# Fitting a helical minibinder to RfaH

How do you cover an uneven, largely oily surface without burying polar groups that would rather stay in water? That is the problem at this site on RfaH, a bacterial transcription antitermination protein, where helices, strands and loops bring aromatic, aliphatic and charged side chains close together. Every structure and outcome here comes from computation, not measurement.

Target sequence: MDNWYVLYCKPRQEQRAQQHLANQGFNSFLPLITINKIKAGKQLKVTEPMFPRYLFLQMGSEQLNLSTIRSTRGISDFVRFGMQLAQVPASLITALNQQQQILQQQENQNVPFKAGDALTVINGPFSGIQAVYQLAEGDKRSIILLNLLGQWVKTTMDNQQIQKNTPENS

Starting binder, 67 residues: MSPSLLELFKLFFEAFKRDDDDHDDDDHEFKERRKPIFRFMYRFLRQHGGDDDVRRFRRYYRRFLRR

The predicted pose of the binder on its target:
């Protein structure tokens, strides 16, 4: 039965490490999330590791080659608890893969507001101000960029205080 | 003794803190993007861990939200 181990990667080299492991014939899993970021009013899609610096490696116990794995580019070492290598159940890997797919679909579908959406503030001290949606903050609030005198100011606002601009009403 | 999933999940939490992209000024936004992952970890521990692990994870998560 194959076991799942946890590898600790060098900063921001998780995908590089996965590629190098695949080139050596090793099976690994890197759970990712895809998020929309807004910088200077421009929308960017960014894919990031779900757990920065961590990568999961599938190996049989008889095939475990510590020196080969530790020498792979982008890998710092195996994660250990005391004297034992950290292992995870295969059920966690399956659940993480499913969670990754759910999160990617939610980011791409059925979001009442989408990153980059043009908004108008409809209540409060900023009523009438144009804004740009960034992301949800829980169920009832959102992080938005307000355009104040040509400057984009990040703030948190209740979803009931903002309204999406429609192309018909622009 | 095999390490618990709780200890591994704590390591994953500390990795969030060590994201060195120099956008620490967006800690609130960073935590919001990761909330669904925290909820997933909690559900998984409830289904596969012990009651003590669930209680400890909830305490750790509340501290994480305050940082």
């Amino acid at each position: 039965m194959d076991n799942w181990y946890v590898l600790y990667c060098k900063p921001r080299q998780e995908q590089r490490a996965q590629q190098h492991l695949a080139n050596q014939g090793f099976n690994s899993f890197l759970p990712l999330i895809t998020i929309n970021k807004i910088k200077a009013g421009k929308q960017l899609k960014v894919t990031e590791p779900m757990f920065p610096r961590y990568l999961f490696l599938q190996m049989g116990s008889e095939q475990l080659n510590l020196s080969t794995i530790r020498s792979t580019r982008g890998i710092s070492d195996f994660v250990r608890f005391g004297m034992q290598l950290a292992q995870v159940p295969a059920s966690l890997i399956t659940a993480l893969n499913q969670q990754q797919q759910i999160l990617q679909q939610q980011e791409n579908q059925n979001v009442p507001f989408k990153a980059g959406d043009a908004l108008t503030v409809i209540n409060g001290p900023f009523s009438g101000i144009q804004a740009v949606y960034q992301l949800a903050e829980g169920d009832k609030r959102s992080i938005i960029l307000l355009n104040l005198l040509g400057q984009w100011v990040k703030t948190t606002m209740d979803n009931q205080q903002i309204q999406k601009n429609t192309p018909e009403n622009s | 003794m095999s390490p618990s999933l709780l200890e591994l999940f704590k390591l994953f939490f500390e990795a969030f803190k060590r994201d060195d992209d120099d956008h620490d000024d967006d800690d609130h936004e960073f935590k919001e993007r990761r909330k669904p992952i925290f909820r997933f970890m909690y559900r998984f521990l409830r289904q596969h861990g012990g009651d003590d692990d669930v209680r400890r994870f909830r305490r750790y998560y509340r501290r994480f939200l305050r940082r």

Each design edits the template, meaning the best binder so far, and is compared with it. Residues belong to the binder unless assigned to the target.

## Design 1

L5->F, F9->L and F44->L swap leucines and phenylalanines. In helix 1, L5 grazes target P89 and L92, and F9 rests on that same L92; F44 in helix 2 covers target S91, L92 and A95.

The modelled interface deteriorates sharply. F5 reaches target L92, but L9, L44 and the unedited F40 all lose it. One new ring probably cannot replace the cluster around that leucine.

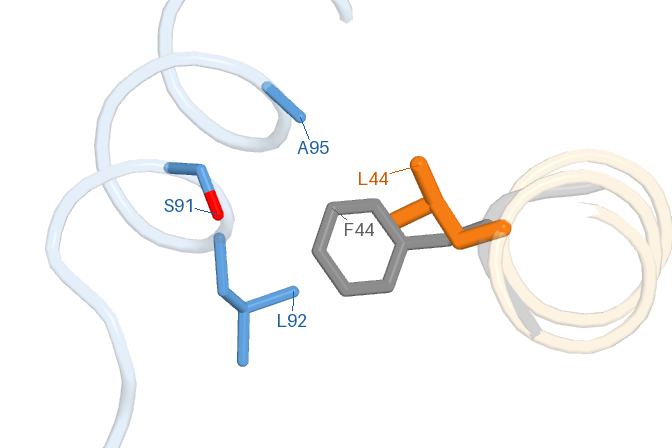
F44->L beside target S91, L92 and A95, with the old side chain gray, the new one orange and target residues blue. In every panel, a dashed line is a polar contact in that particular model; some don't hold up in repeat predictions, and the text doesn't count them.

## Design 2

F12->Y and F16->Y each add a hydroxyl in helix 1. F12 sits against target F51, Y54 and F56, and F16 against target F51 and P52.

This design comes out behind in the prediction. Y12 keeps only target F51, and Y16 has no lasting partner. The hydroxyls may be awkward to accommodate on so hydrophobic a patch.

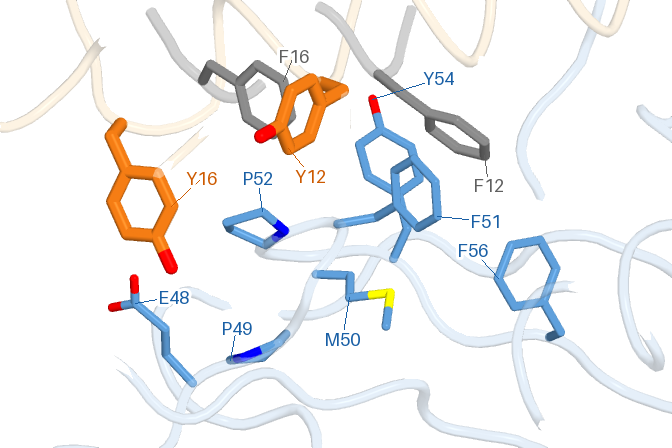
F12->Y and F16->Y with target F51, P52, Y54 and F56.

## Design 3

The edits are L5->T, A15->V and R33->M. L5 skims target P89 and L92, A15 meets target P52 and Y54, and R33 in helix 2 leans on target I35 near the like-charged target K37.

Predicted binding is weaker. Yet T5 still brushes target P89, V15 keeps both partners and M33 holds target I35, so the contacts offer little explanation.

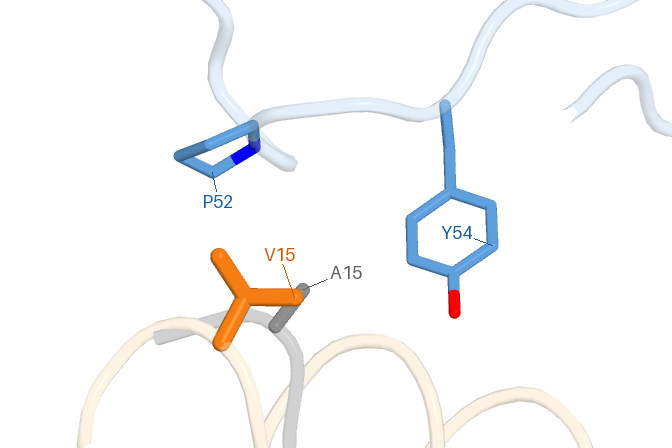
A15->V next to target P52 and Y54.

## Design 4

F12->W enlarges the ring facing target F51, Y54 and F56, while M41->Q makes a helix 2 neighbor of target F51 polar.

The result is far inferior by the score, and the binder cannot be placed reliably. Crowding by tryptophan or burial of glutamine's amide could be responsible.

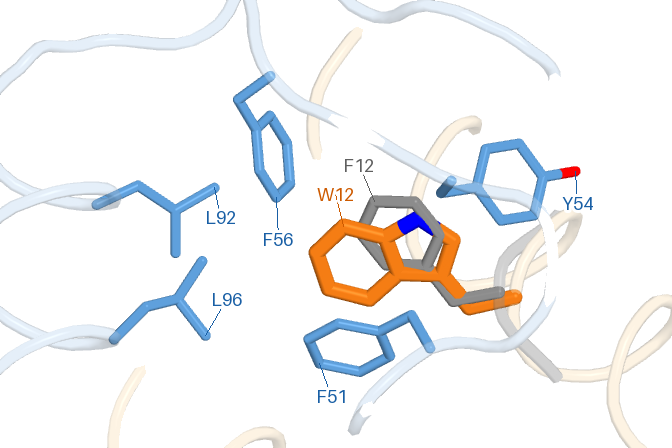
F12->W with target F51, Y54 and F56.

## Design 5

R18->E reverses a helix 1 charge that just reaches target Y8. F57->V shrinks a helix 3 residue with no regular target contact.

The binder is predicted to bind more weakly. Neither new residue engages RfaH, and R43 loses its hydrogen bond to target Q99. The cause is unclear, though F57 might support the binder's own fold.

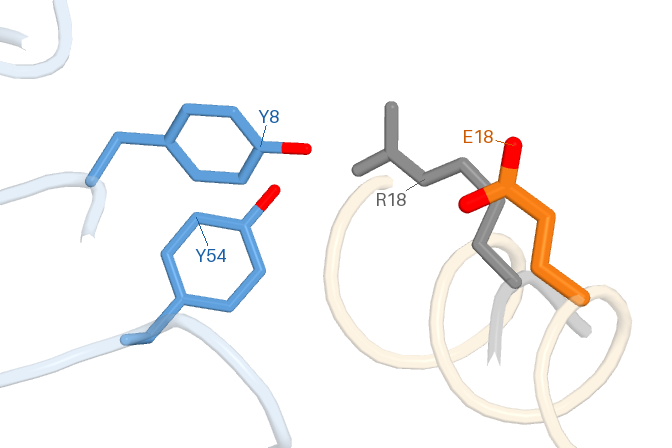
R18->E near target Y8 and Y54.

## Design 6

R18->Y replaces the arginine skirting target Y8. F40->Y alters the helix 2 ring spanning target L92, A95, L96 and Q99.

This pair comes out far behind in the prediction. Y18 finds no partner, and Y40 retains only target Q99. The likelier culprit is the hydroxyl at 40, which may push the ring off the nonpolar face of that target helix.

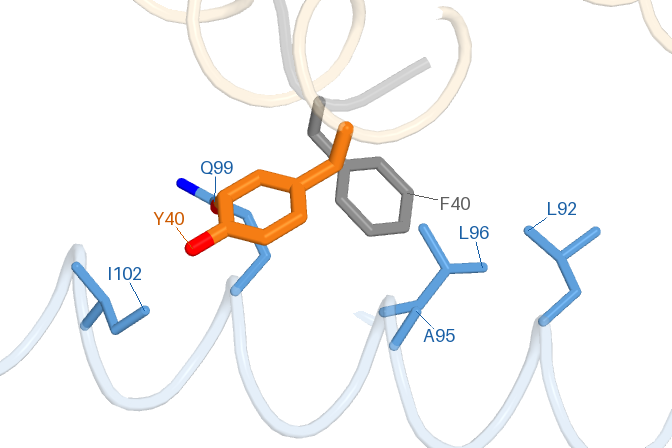
F40->Y against target L92, A95, L96 and Q99.

## Design 7

D21->S and H28->R change marginal contacts: D21 in helix 1 brushes target R12, and H28 in helix 2 brushes target I143 and T156.

Predicted binding is essentially unchanged, so the template stays. Neither replacement holds on to RfaH, suggesting these fringe contacts matter little.

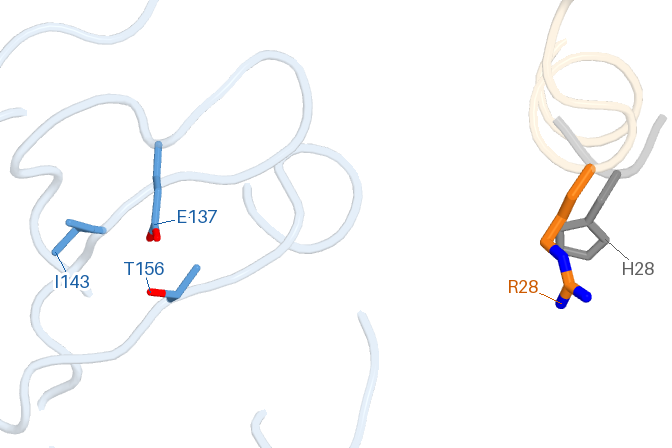
H28->R near target E137, I143 and T156.

## Design 8

E7->T shortens a helix 1 side chain lying on target F81. H28->K replaces the histidine at the edge of target I143 and T156.

The design is level with the template by the score and is not kept. T7 still meets target F81, though L11 loses it, and K28 has no steady partner. The contact at 7 apparently needs no charge.

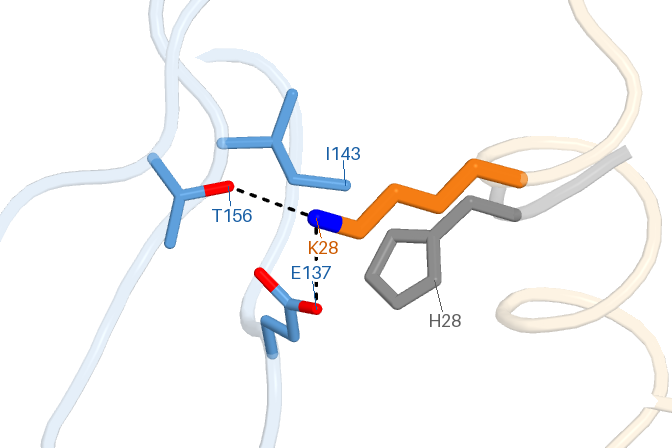
H28->K near target E137, I143 and T156.

## Design 9

F40->P and F44->N remove both helix 2 rings from the target helix bearing S91, L92, A95, L96 and Q99.

The modelled interface deteriorates. P40 reaches only target A95 and Q99, while N44 touches target L92 and hydrogen bonds to target S91. That bond probably cannot repay the lost hydrophobic cover, and proline may also distort helix 2.

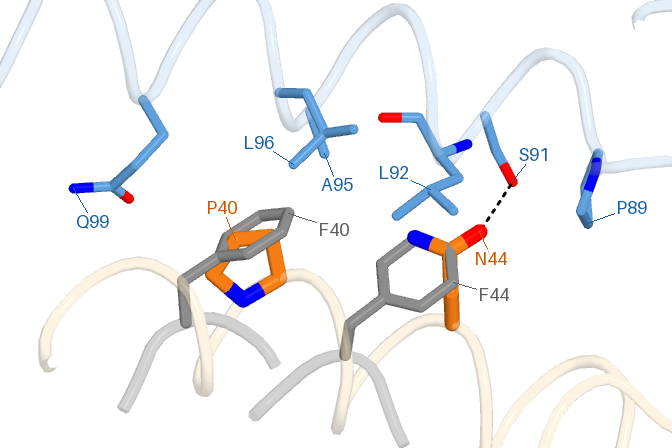
F40->P and F44->N facing target S91, L92, A95, L96 and Q99.

## Design 10

Here the edits are L11->V, D19->Y and R34->E. L11 in helix 1 contacts target F81. Target E48 lies close to the like-charged D19 and forms a salt bridge with R34 in helix 2.

The prediction is about even, and the template stands. V11 moves to target Y54, while Y19 and E34 make no stable contacts. R33 takes over the bridge to target E48, perhaps compensating.

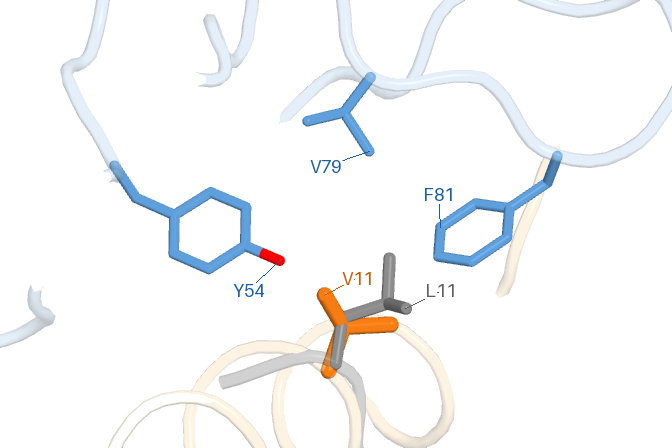
L11->V with target Y54, V79 and F81.

## Design 11

L11->F, F12->A and R33->F redistribute aromatic rings. L11 touches target F81, F12 nestles among target F51, Y54 and F56, and R33 rests on target I35.

Predicted binding is much weaker. The binder shifts, with F11 on target Y54 and F81, F33 on target I33 and I35, and A12 on target F51 alone. Rings added elsewhere seem unable to make up for the space vacated at 12.

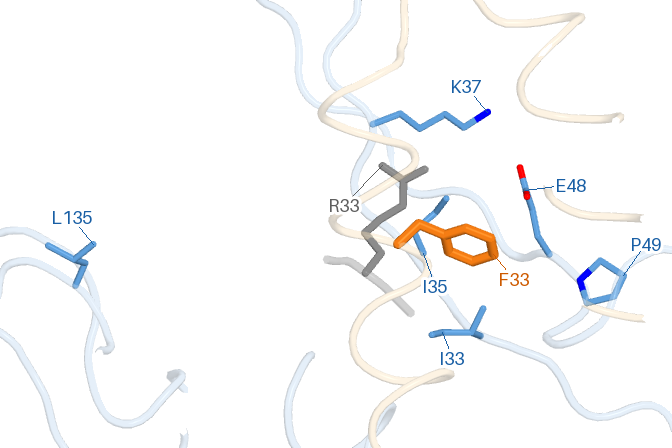
R33->F beside target I33, I35 and K37.

## Design 12

P3->Q replaces a helix 1 proline touching target F81. E29->G strips a helix 2 side chain that grazes target Q134 and K154.

The modelled interface is about as good as before, and neither edit is kept. The binder repositions, Q3 lets go of target F81, and G29 skims target I35. Both original contacts look dispensable.

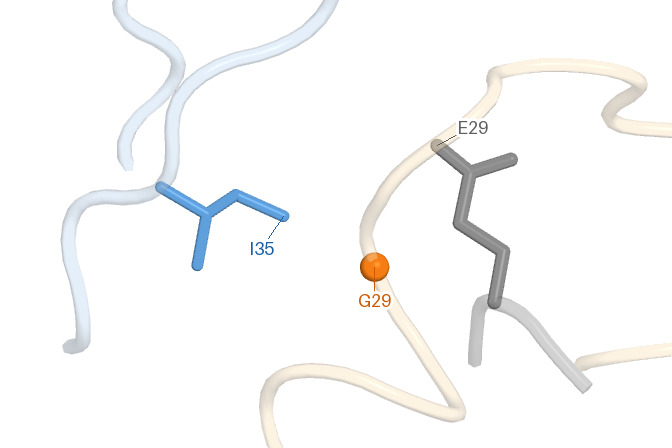
E29->G near target I35, with the old binder laid onto the new pose.

## Design 13

R18->I changes the slight contact with target Y8, and I37->A trims a helix 2 residue lying on target M50 and F51.

The prediction hardly moves, leaving the template in place. I18 has no consistent partner, but A37 keeps both of its own, and F40 gains target M50. Position 37 evidently needs little bulk.

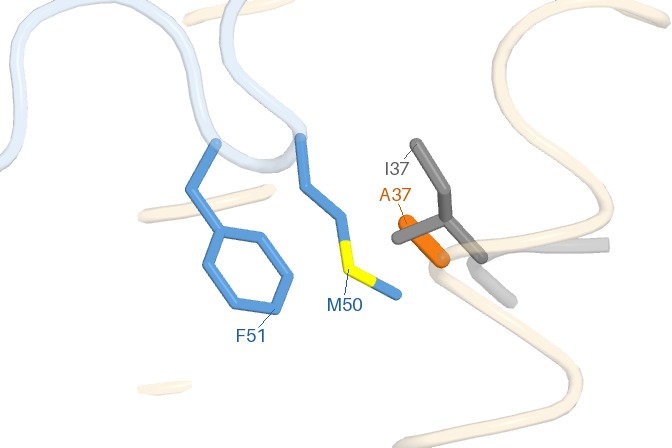
I37->A against target M50 and F51, with the old binder superposed on the new pose.

## Design 14

S4->E changes a helix 1 residue with no steady partner. E32->Q neutralizes a helix 2 charge close to target E137.

This design comes out ahead in the prediction and becomes the template. In a shifted pose, E4 lies on target F81, while Q32 meets target I35 and N36 and hydrogen bonds to the latter's backbone. R33 also bridges to target E48. Trading repulsion for a hydrogen bond plausibly helps, though neither edit is tested alone.

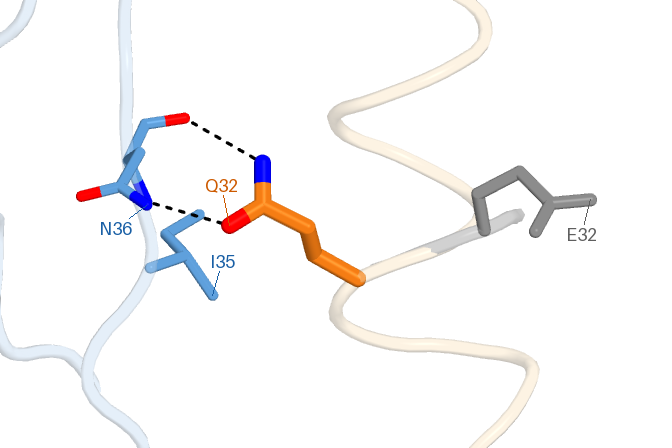
E32->Q with target I35 and N36, the old binder laid onto the new pose.

## Design 15

L8->R, F9->V and F12->L all alter helix 1. In the new template, L8 contacts target V6, F81 and A86, F9 contacts target L92, and F12 contacts target V6, F51, Y54 and F56.

The binder is predicted to bind far more weakly. It moves, leaving R8 on target V88, V9 without a partner and L12 on target F51 only. Adding a charge while shrinking two rings probably undoes the hydrophobic fit.

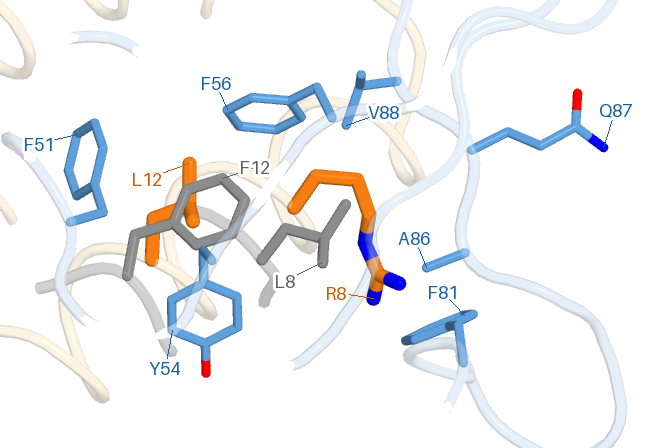
L8->R and F12->L among target F51, Y54, F56, F81 and V88.

## Design 16

The edits are E7->N, F16->W and R43->S. E7 rests on target F81 and F16 on target P52, while R43 in helix 2 hydrogen bonds to target Q99.

The design is inferior by the score. N7 keeps its partner, and W16 touches target F51 and P52 and hydrogen bonds to the target M50 backbone. However, S43 loses its bond, the binder shifts, and Q32 leaves target I35. Those losses may outweigh tryptophan's gains.

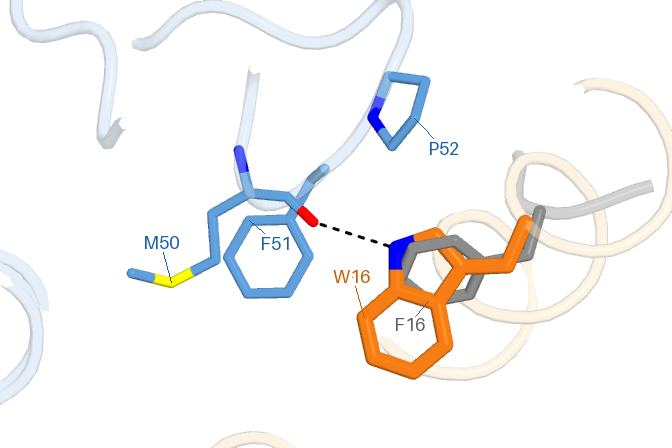
F16->W beside target M50, F51 and P52.

## Design 17

L8->F enlarges the residue on target V6, F81 and A86. A15->K puts a long, charged chain against target P52 and Y54, and R43->L removes the hydrogen bond donor to target Q99.

The modelled interface deteriorates badly. In an altered pose, F8 spreads onto target Y54, F56 and V88, while F12 loses target V6 and F56. K15 turns to target Y8, and L43 only skims target L148 and V153. The added bulk in helix 1 may displace F12.

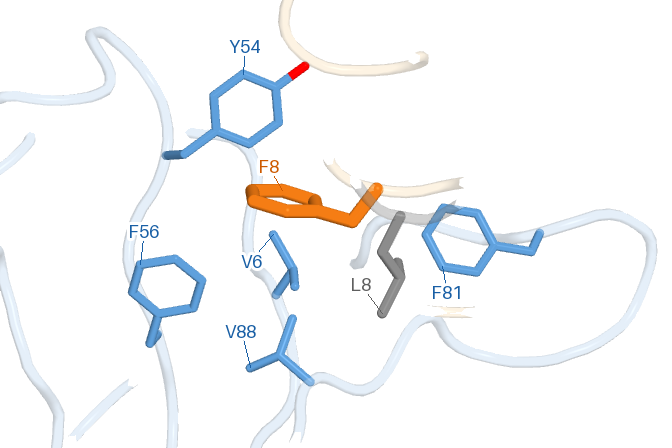
L8->F with target V6, Y54, F56, F81 and V88, the old binder overlaid on the new pose.

## Design 18

D19->Y, P36->I and I37->V come together. D19 now has no steady partner, P36 in helix 2 touches target L103, and I37 lies on target M50 and F51.

Predicted binding is stronger, making this the template. Y19 hydrogen bonds to target E48 and rests on target P52, I36 meets target I33, and V37 keeps both partners. Removing proline may also steady the helix. Y19 makes no such contacts in design 10, so its role seems to depend on its surroundings.

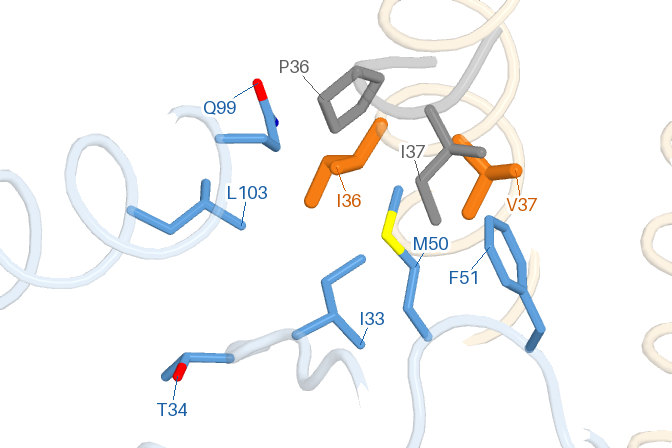
P36->I and I37->V near target I33, M50, F51 and L103.

## Design 19

F9->I and F12->T substitute beta-branched side chains for the ring on target L92 and the ring among target V6, F51, Y54 and F56.

The design falls far behind in the prediction. I9 loses its contact, and T12 keeps only target F51. Both probably lack phenylalanine's reach.

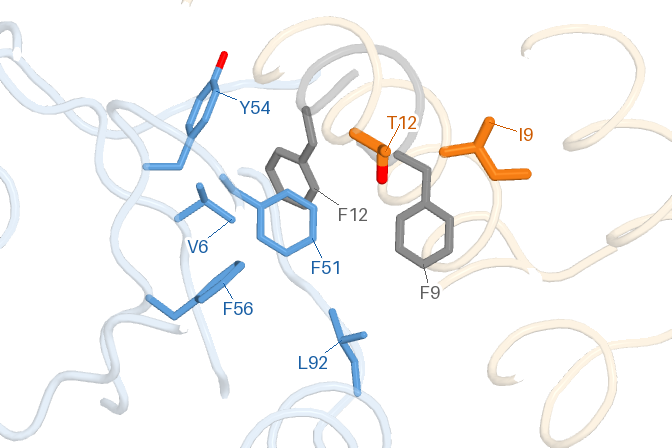
F12->T and F9->I with target V6, F51, Y54, F56 and L92.

## What the target wants

The best binder is design 18, carrying S4->E, D19->Y, E32->Q, P36->I and I37->V. It is predicted to bind much more tightly than the start, with a confidently modelled interface.

Final sequence: MSPELLELFKLFFEAFKRYDDDHDDDDHEFKQRRKIVFRFMYRFLRQHGGDDDVRRFRRYYRRFLRR

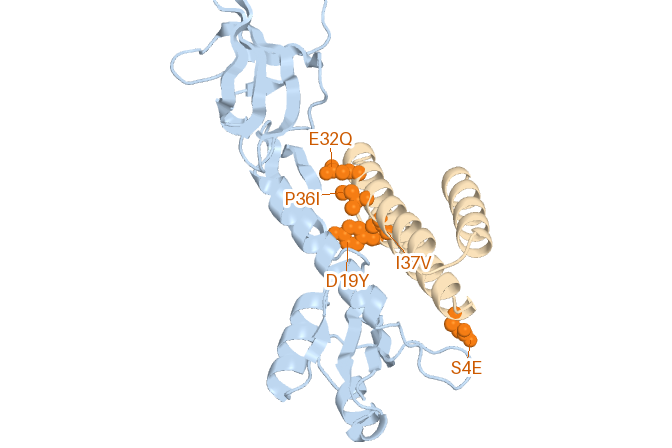
The final complex, with the target pale blue, the binder pale orange and side chains that differ from the start as orange spheres.

The predictions favor keeping the hydrophobic core: F12 among target V6, F51, Y54 and F56; F9, F40 and F44 around target L92; and F16 on target P52. Every design replacing one of these rings comes out behind, although each includes other edits. L8 by target F81, a small A15 by target P52 and M41 on target F51 complete the core, and position 37 accepts smaller aliphatic side chains.

At the rim, the predictions favor matched polar partners: Q32 for the target N36 backbone, Y19 and R33 for target E48, and R43 for target Q99. They also favor the design with isoleucine replacing proline at 36, beside target I33. Positions 3, 21, 28 and 29 appear tolerant. They argue against adding hydroxyls to the core rings, shrinking or enlarging F12, and putting charges at 8 or 15.